The target is a carrier domain-containing protein from Verrucomicrobiales: MNVTQTVLEFFDSRGGLPGSTEQEKLACAYLDAKVIDSMGIIDMISHFEDTFGIRFEADDMQSEEFQTVGGLVQVIEKLRAAA

The starting design was a 94-residue minibinder: SSEEIEEEFEEILEEVFEILEELKESGPFASIASALQQKLSKRDVTEEDLDFYIDMVKAIKKKAEEKGNKEAAEQAERLLKFVKQLAELKKKMQ

The two are predicted to dock like this:
């Protein structure tokens, strides 16, 4: 399963990400209020944990990587590899 | 006094940690509850952090209500009350 595409599709289903290229979208600091709200964060965590069979840890969620879409993809790939 | 405010903050923080432990048992909120608990255990929690926590707890409550999870909704309601108190106490400590 392609992690990058799954993550991008999640955000597309919720109003999309700013940027015209994949690279621009991956660089997005999606935790800004206009991209995703608190309810969306809850849905995001649940969706990716279920989809990839992973569990986000507190350290992962507070990491610098977790702040951007591309970094989020890297966190998910790290957690999948350790599963 | 400032000592009394700090003591009250710590007492309420203990209540918050207890509720977060309960919420971690509710499954769908476990990761979020764990992250909130870890951040609150650090001594540099700010008013902005607590405002963000209030928003997250409101969303947890709303999501629990939508799913019919009465236990998690009650836990979130209790948590919201205490986190709001922490935010008010933090203002007094500034």
């Amino acid at each position: 399963m392609n992690v990058t595409q799954t993550v991008l599709e999640f955000f597309d289903s919720r109003g999309g990400l700013p940027g015209s290229t994949e690279q621009e979208k991956l660089a997005c600091a999606y935790l800004d209020a206009k991209v995703i709200d608190s309810m969306g964060i809850i849905d995001m965590i649940s969706h990716f944990e279920d989809t990839f069979g992973i569990r986000f840890e507190a350290d992962d969620m507070q990491s610098e990587e977790f702040q951007t879409v591309g970094g989020l993809v890297q966190v998910i790939e790290k957690l999948r590899a350790a599963a | 006094s400032s000592e009394e405010i700090e003591e009250e903050f710590e007492e309420i923080l203990e209540e918050v940690f207890e509720i977060l432990e309960e919420l971690k048992e509710s499954g769908p909120f476990a990761s979020i509850a764990s992250a909130l608990q870890q951040k609150l255990s650090k001594r540099d929690v700010t008013e902005e952090d607590l405002d963000f926590y209030i928003d997250m707890v409101k969303a947890i409550k709303k999501k629990a209500e939508e799913k019919g999870n009465k236990e998690a909704a009650e836990q979130a309601e209790r948590l919201l009350k205490f986190v709001k108190q922490l935010a008010e106490l933090k203002k007094k400590m500034q």

The site was mostly helical. Target Met39, Ile41, Ile42, Ile45, Ala58 and Met61 offered nonpolar surface, while Asp43, Glu49 and Gln62 offered polar partners. All structures and binding changes described here were predicted by computation rather than observed in experiments.

The binder engaged the site through Phe29 in a loop, Ser31, Ile32, Ala35 and Gln38 in helix 2, Lys42 in the next loop, and Met56, Ala59, Ile60, Lys62 and Lys63 in helix 3. Every mutation was in the binder. Each mutant was made from, and compared with, the best design so far, called the template.

## Mutant 1: positions 34 and 41

Ser34 to Asn with Ser41 to Arg was computed to be unfavorable. Both sat in helix 2, where Ser34 only grazed target Ala58 and Ser41 had no stable partner. The mutant could not be placed reliably on the target, which these sparse contacts did not explain. The starting design remained the template.

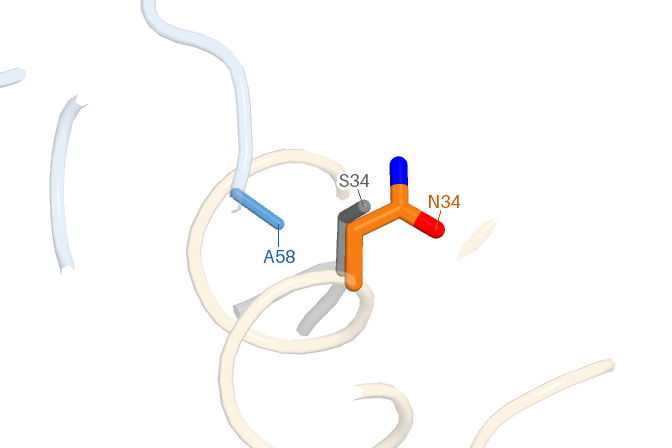
Binder Ser34 to Asn beside target Ala58, with the old side chain in gray, the new one in orange and the target in blue. In every panel, a dashed line is a polar contact in that particular model; only those that persist from model to model count as bonds in the text.

## Mutant 2: positions 31 and 63

With Ser31 to Met and Lys63 to Met, computed binding went down sharply. Binder Ser31 had hydrogen-bonded to target Glu49 and the backbone of Phe56. Binder Lys63 had lain against target Met39 and formed a salt bridge with Asp43. Methionine offers neither a hydroxyl nor a charge, so both polar anchors were probably lost.

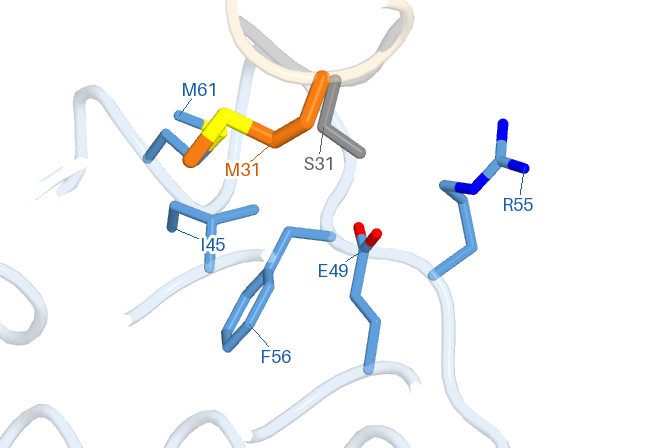
Binder Ser31 to Met, overlaid on the template's pose, with target Ile45, Glu49 and Phe56.

## Mutant 3: positions 29 and 56

Phe29 to Tyr plus Met56 to Gly was expected to hurt greatly. Binder Phe29 had rested on target Ile42, and binder Met56 on target Ser38 and Ile41. Glycine removes side-chain packing and tends to destabilize helices, making it the likelier culprit, although the mutations were not tested separately.

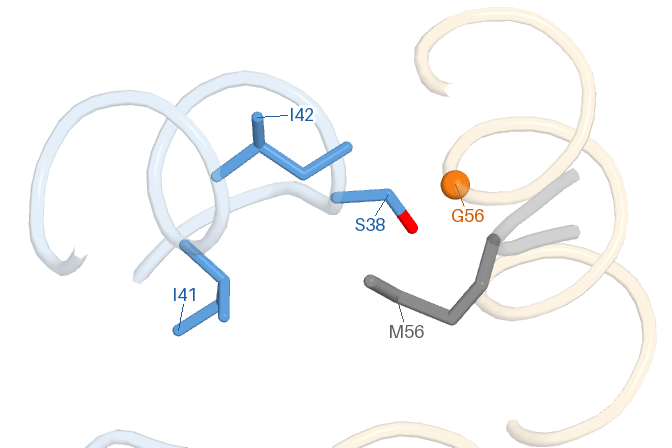
Binder Met56 to Gly with target Ser38, Ile41 and Ile42.

## Mutant 4: positions 28 and 63

After Pro28 to Glu and Lys63 to Glu, the modelled interface deteriorated severely. Pro28, in a binder loop, had only brushed target Ser46. The charge reversal at binder position 63 would face one carboxylate toward another, target Asp43, plausibly turning attraction into repulsion.

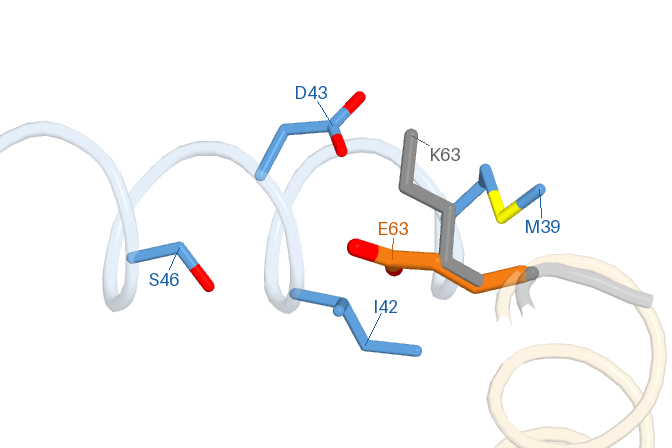
Binder Lys63 to Glu, overlaid on the template's pose, with target Met39, Ile42, Asp43 and Ser46.

## Mutant 5: positions 28 and 59

Pro28 to His with Ala59 to Ile was computed to be strongly unfavorable. Binder Ala59 had fitted against target Ser38 and Met39, where a larger, branched side chain may have lacked room. Losing proline could also have loosened the binder loop. No dependable bound structure emerged to distinguish these ideas.

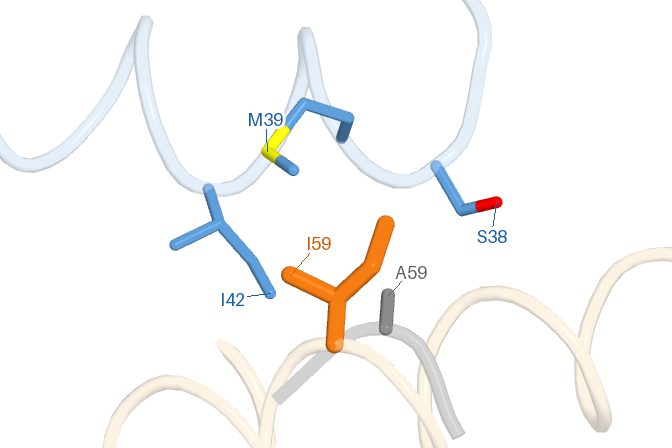
Binder Ala59 to Ile with target Ser38, Met39 and Ile42.

## Mutant 6: positions 34 and 60

Ser34 to Leu and Ile60 to Glu sent computed binding far down. Binder Ser34 was peripheral, but Ile60 had covered target Ile42. Burying a carboxylate against a hydrocarbon costs it its water without supplying a partner, a likely contribution to the loss.

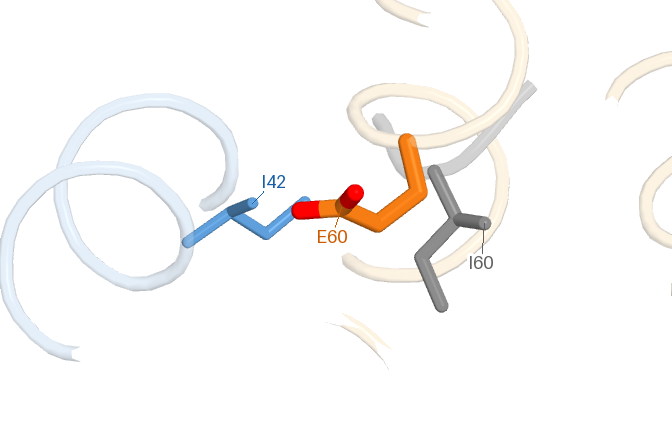
Binder Ile60 to Glu, overlaid on the template's pose, with target Ile42.

## Mutant 7: positions 30 and 31

Together, Ala30 to Tyr and Ser31 to Val were expected to hurt badly. Binder Ala30 had made only glancing contact with target Arg55. Valine cannot reproduce serine's side-chain hydrogen bonds to target Glu49 and Phe56, and tyrosine may have crowded the start of binder helix 2.

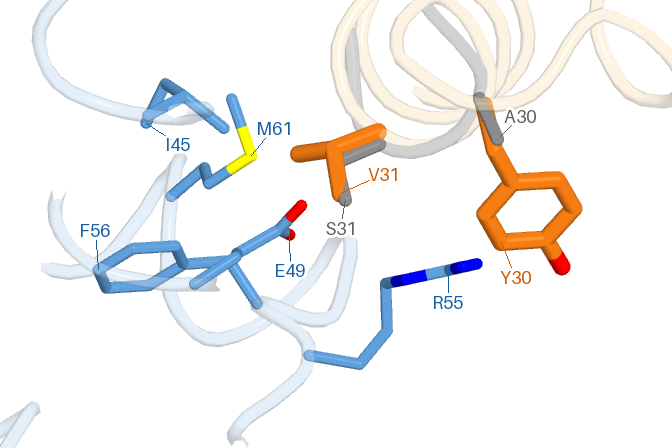
Binder Ser31 to Val and Ala30 to Tyr, overlaid on the template's pose, with target Glu49, Arg55 and Phe56.

## Mutant 8: positions 38 and 55

Gln38 to Trp with Asp55 to Tyr made the modelled interface deteriorate markedly. Binder Gln38 had touched target Ala58 and hydrogen-bonded to Asp59 and Gln62, while binder Asp55 scarcely reached target Ser38. Two large aromatic groups may have been hard to accommodate in these polar surroundings.

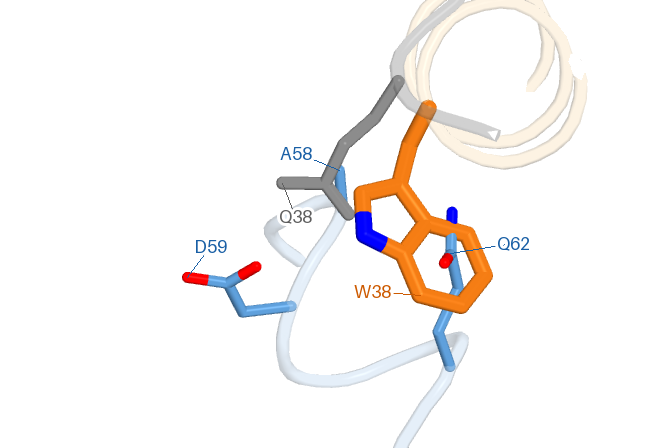
Binder Gln38 to Trp, overlaid on the template's pose, with target Ala58, Asp59 and Gln62.

## Mutant 9: positions 38 and 63

For Gln38 to Asn with Lys63 to Asp, computed binding fell steeply. Asparagine kept the amide but shortened its reach toward target Asp59 and Gln62. Aspartate, like glutamate earlier, removed the positive partner of target Asp43 and probably repelled it.

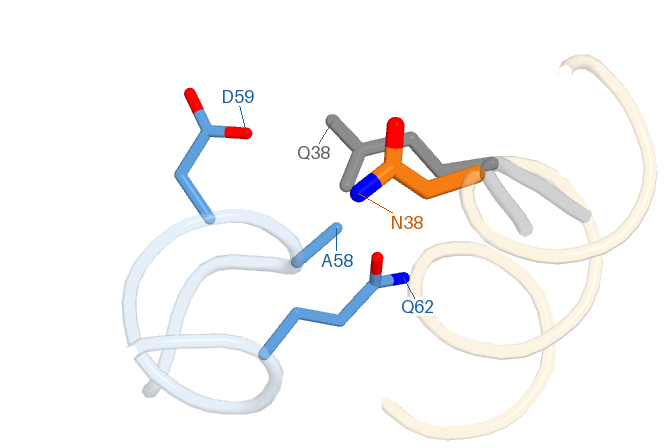
Binder Gln38 to Asn, overlaid on the template's pose, with target Ala58, Asp59 and Gln62.

## Mutant 10: positions 12 and 38

Ile12 to Val and Gln38 to Ser left computed binding essentially unchanged. Position 12, in binder helix 1, had no lasting target contact in either form. The new serine kept a hydrogen bond to target Gln62 but gave up Ala58 and Asp59. Binder Phe52 gained contact with target Ile41, perhaps compensating. The starting design stayed the template.

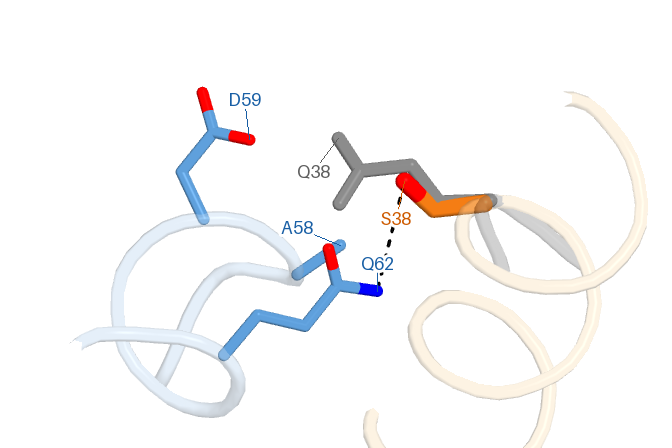
Binder Gln38 to Ser with target Ala58, Asp59 and Gln62.

## Mutant 11: positions 29 and 63

Phe29 to Tyr with Lys63 to Arg was computed to be favorable. Both preserved the existing chemistry: tyrosine kept a ring on target Ile42, and arginine kept the contact with target Met39 and the salt bridge to Asp43. New packing appeared between binder Ser31 and target Phe56, and between binder Phe52 and target Ile41. This suggested a closer overall fit, attributable to neither mutation alone. The mutant became the template.

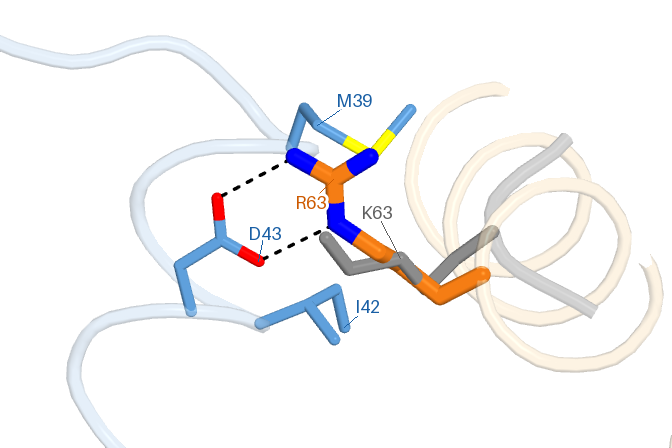
Binder Lys63 to Arg with target Met39, Ile42 and Asp43.

## Mutant 12: positions 38 and 63

Gln38 to Ser with Arg63 to Lys was expected to hurt. This time serine made no hydrogen bond and only skimmed target Ala58 and Gln62. Lysine retained target Met39 and Asp43, but binder Ser31 lost its packing against target Phe56. Weaker contacts along helix 2 may have accounted for the decline, and neither mutation was kept.

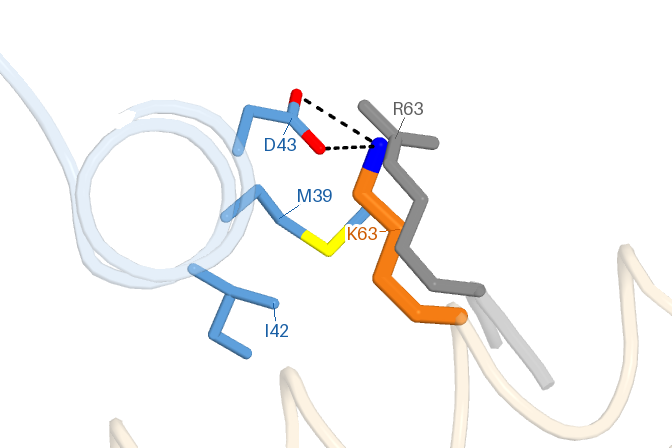
Binder Arg63 to Lys with target Met39, Ile42 and Asp43.

## Mutant 13: positions 30 and 35

With Ala30 to Pro and Ala35 to Leu, the modelled interface improved. Binder Ala35 had touched target Met61 and made a backbone hydrogen bond to Gln62, whereas leucine packed against both. Proline, like alanine, hardly reached target Arg55, but may have steadied the start of helix 2, since it often suits a helix's first turn. Target Ile42 gained contact with binder Ala59 and lost it with binder Ile32. Both mutations entered the template.

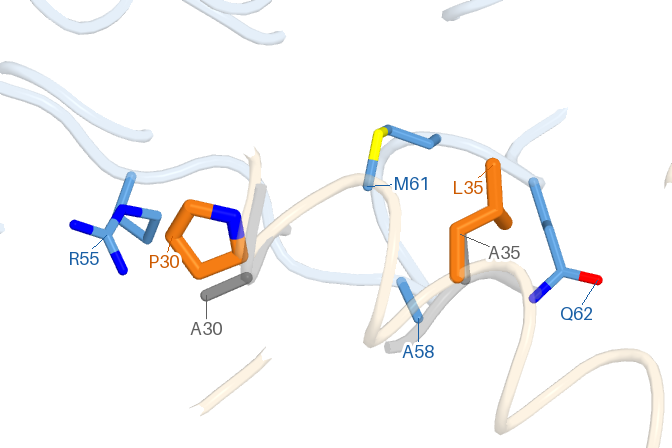
Binder Ala35 to Leu and Ala30 to Pro with target Arg55, Ala58, Met61 and Gln62.

## Mutant 14: positions 30 and 32

Pro30 to Leu plus Ile32 to Met was computed to be highly unfavorable. Binder Ile32 had been resting on target Ile45, with Pro30 at the fringe near target Arg55. A more flexible backbone and a reshaped side chain might have unsettled this end of helix 2, although the mutant's placement was too uncertain to tell.

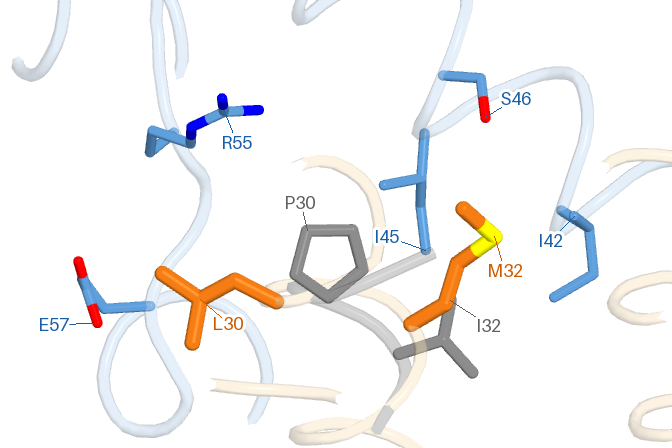
Binder Ile32 to Met and Pro30 to Leu with target Ile42, Ile45 and Arg55.

## Mutant 15: positions 39 and 63

After Lys39 to Ala and Arg63 to Lys, computed binding went down substantially. Binder position 39 merely grazed target Gln62 before and after. At position 63, lysine lost both target Met39 and Asp43. Binder Met56 and Ala59 also left target Ser38, and target Ile42 exchanged binder Ile60 for Ile32. Helix 3 appeared to have shifted, but lysine had held the salt bridge in earlier designs, so it could not be blamed alone.

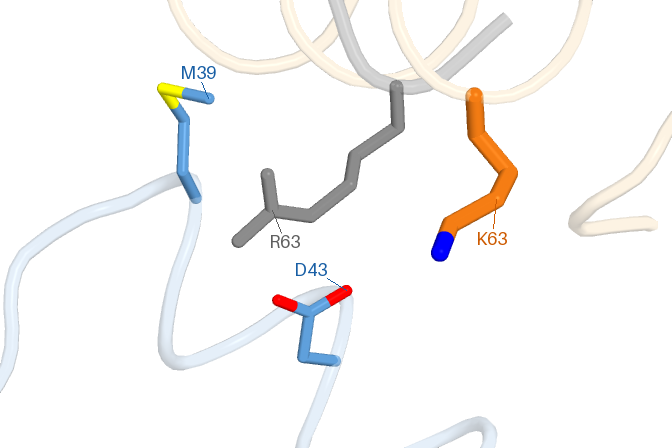
Binder Arg63 to Lys with target Met39 and Asp43.

## Mutant 16: positions 31 and 55

Ser31 to Thr with Asp55 to Asn was expected to hurt severely. Threonine retains a hydroxyl, but its extra methyl may have disturbed the hydrogen bonds to target Glu49 and Phe56. Binder Asp55 had little contact with target Ser38, though losing its charge could also have mattered.

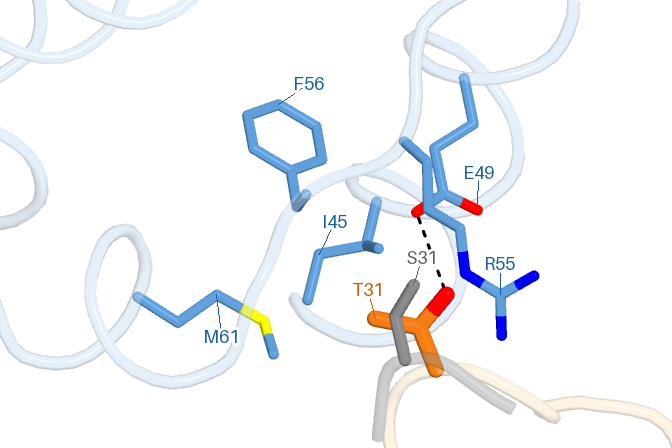
Binder Ser31 to Thr with target Ile45, Glu49 and Phe56.

## Mutant 17: positions 29 and 39

With Tyr29 to Glu and Lys39 to Gly, the modelled interface deteriorated greatly. Glutamate replaced the ring on target Ile42 with a charge poorly suited to that surface, and glycine may have weakened binder helix 2. Mutant 13 remained the template.

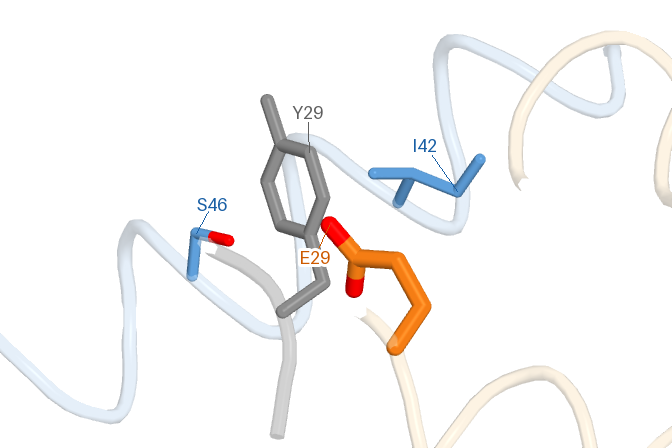
Binder Tyr29 to Glu with target Ile42 and Ser46.

## Mutant 18: positions 38 and 53

Gln38 to Ser with Tyr53 to Val sent computed binding up sharply. Serine kept the hydrogen bond to target Gln62 while relinquishing Ala58 and Asp59. Position 53, in binder helix 3, had no persistent target contact before or after, so the contacts did not explain the gain. Serine had earlier accompanied neutral and unfavorable outcomes, which hinted at an indirect role for valine or a dependence on the template. Both mutations were kept.

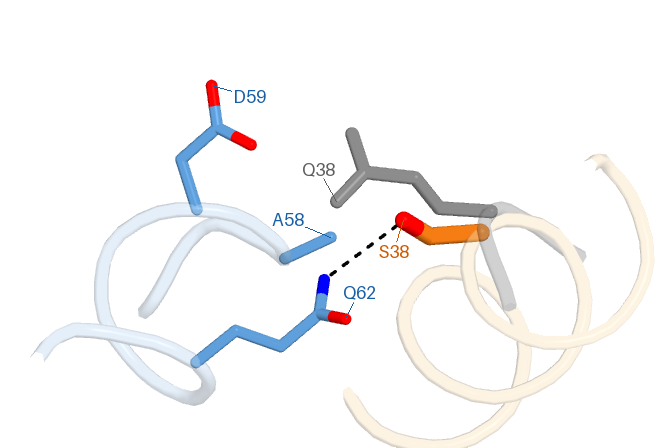
Binder Gln38 to Ser with target Ala58, Asp59 and Gln62.

## The resulting design

Mutant 18 was the best overall, with predicted binding far above that of the start. It carried Phe29 to Tyr, Ala30 to Pro, Ala35 to Leu, Gln38 to Ser, Tyr53 to Val and Lys63 to Arg.

Its sequence was: SSEEIEEEFEEILEEVFEILEELKESGPYPSIASLLQSKLSKRDVTEEDLDFVIDMVKAIKKRAEEKGNKEAAEQAERLLKFVKQLAELKKKMQ

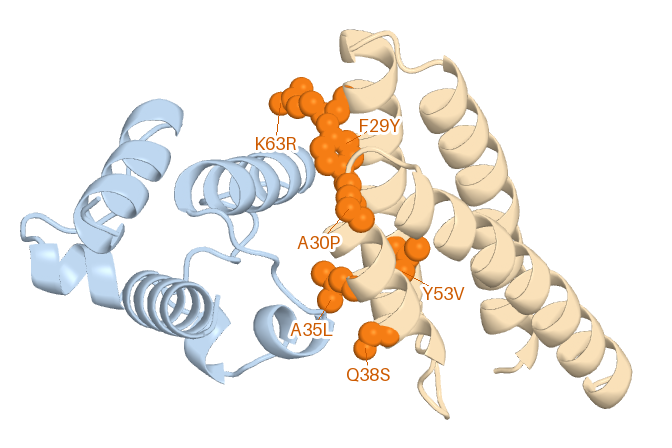
The final complex, with the target in pale blue, the binder in pale orange and the side chains that differ from the start as orange spheres.

## What the predictions favored

The predictions favored nonpolar cover for target Ile42 and its neighbors: an aromatic ring at binder position 29, isoleucines at 32 and 60, methionine at 56 and a small alanine at 59. Binder Lys62 packed against target Met39, and binder Leu35 against target Met61 and Gln62.

Three polar contacts completed the favored interface. Binder position 31 preferred serine, a small hydrogen-bonding partner for target Glu49 and the Phe56 backbone. Position 63 preferred a long, positive side chain facing target Asp43, with arginine holding the salt bridge more consistently than lysine. Position 38 could reach target Gln62 with glutamine or, depending on context, serine. Binder Pro30 and Val53 accompanied gains despite little or no target contact.

Although no mutation was tested alone, the predictions argued against acidic residues at binder positions 29, 60 and 63, glycine within the contacting helices, added bulk at 38 and 59, and side chains larger than serine at 31.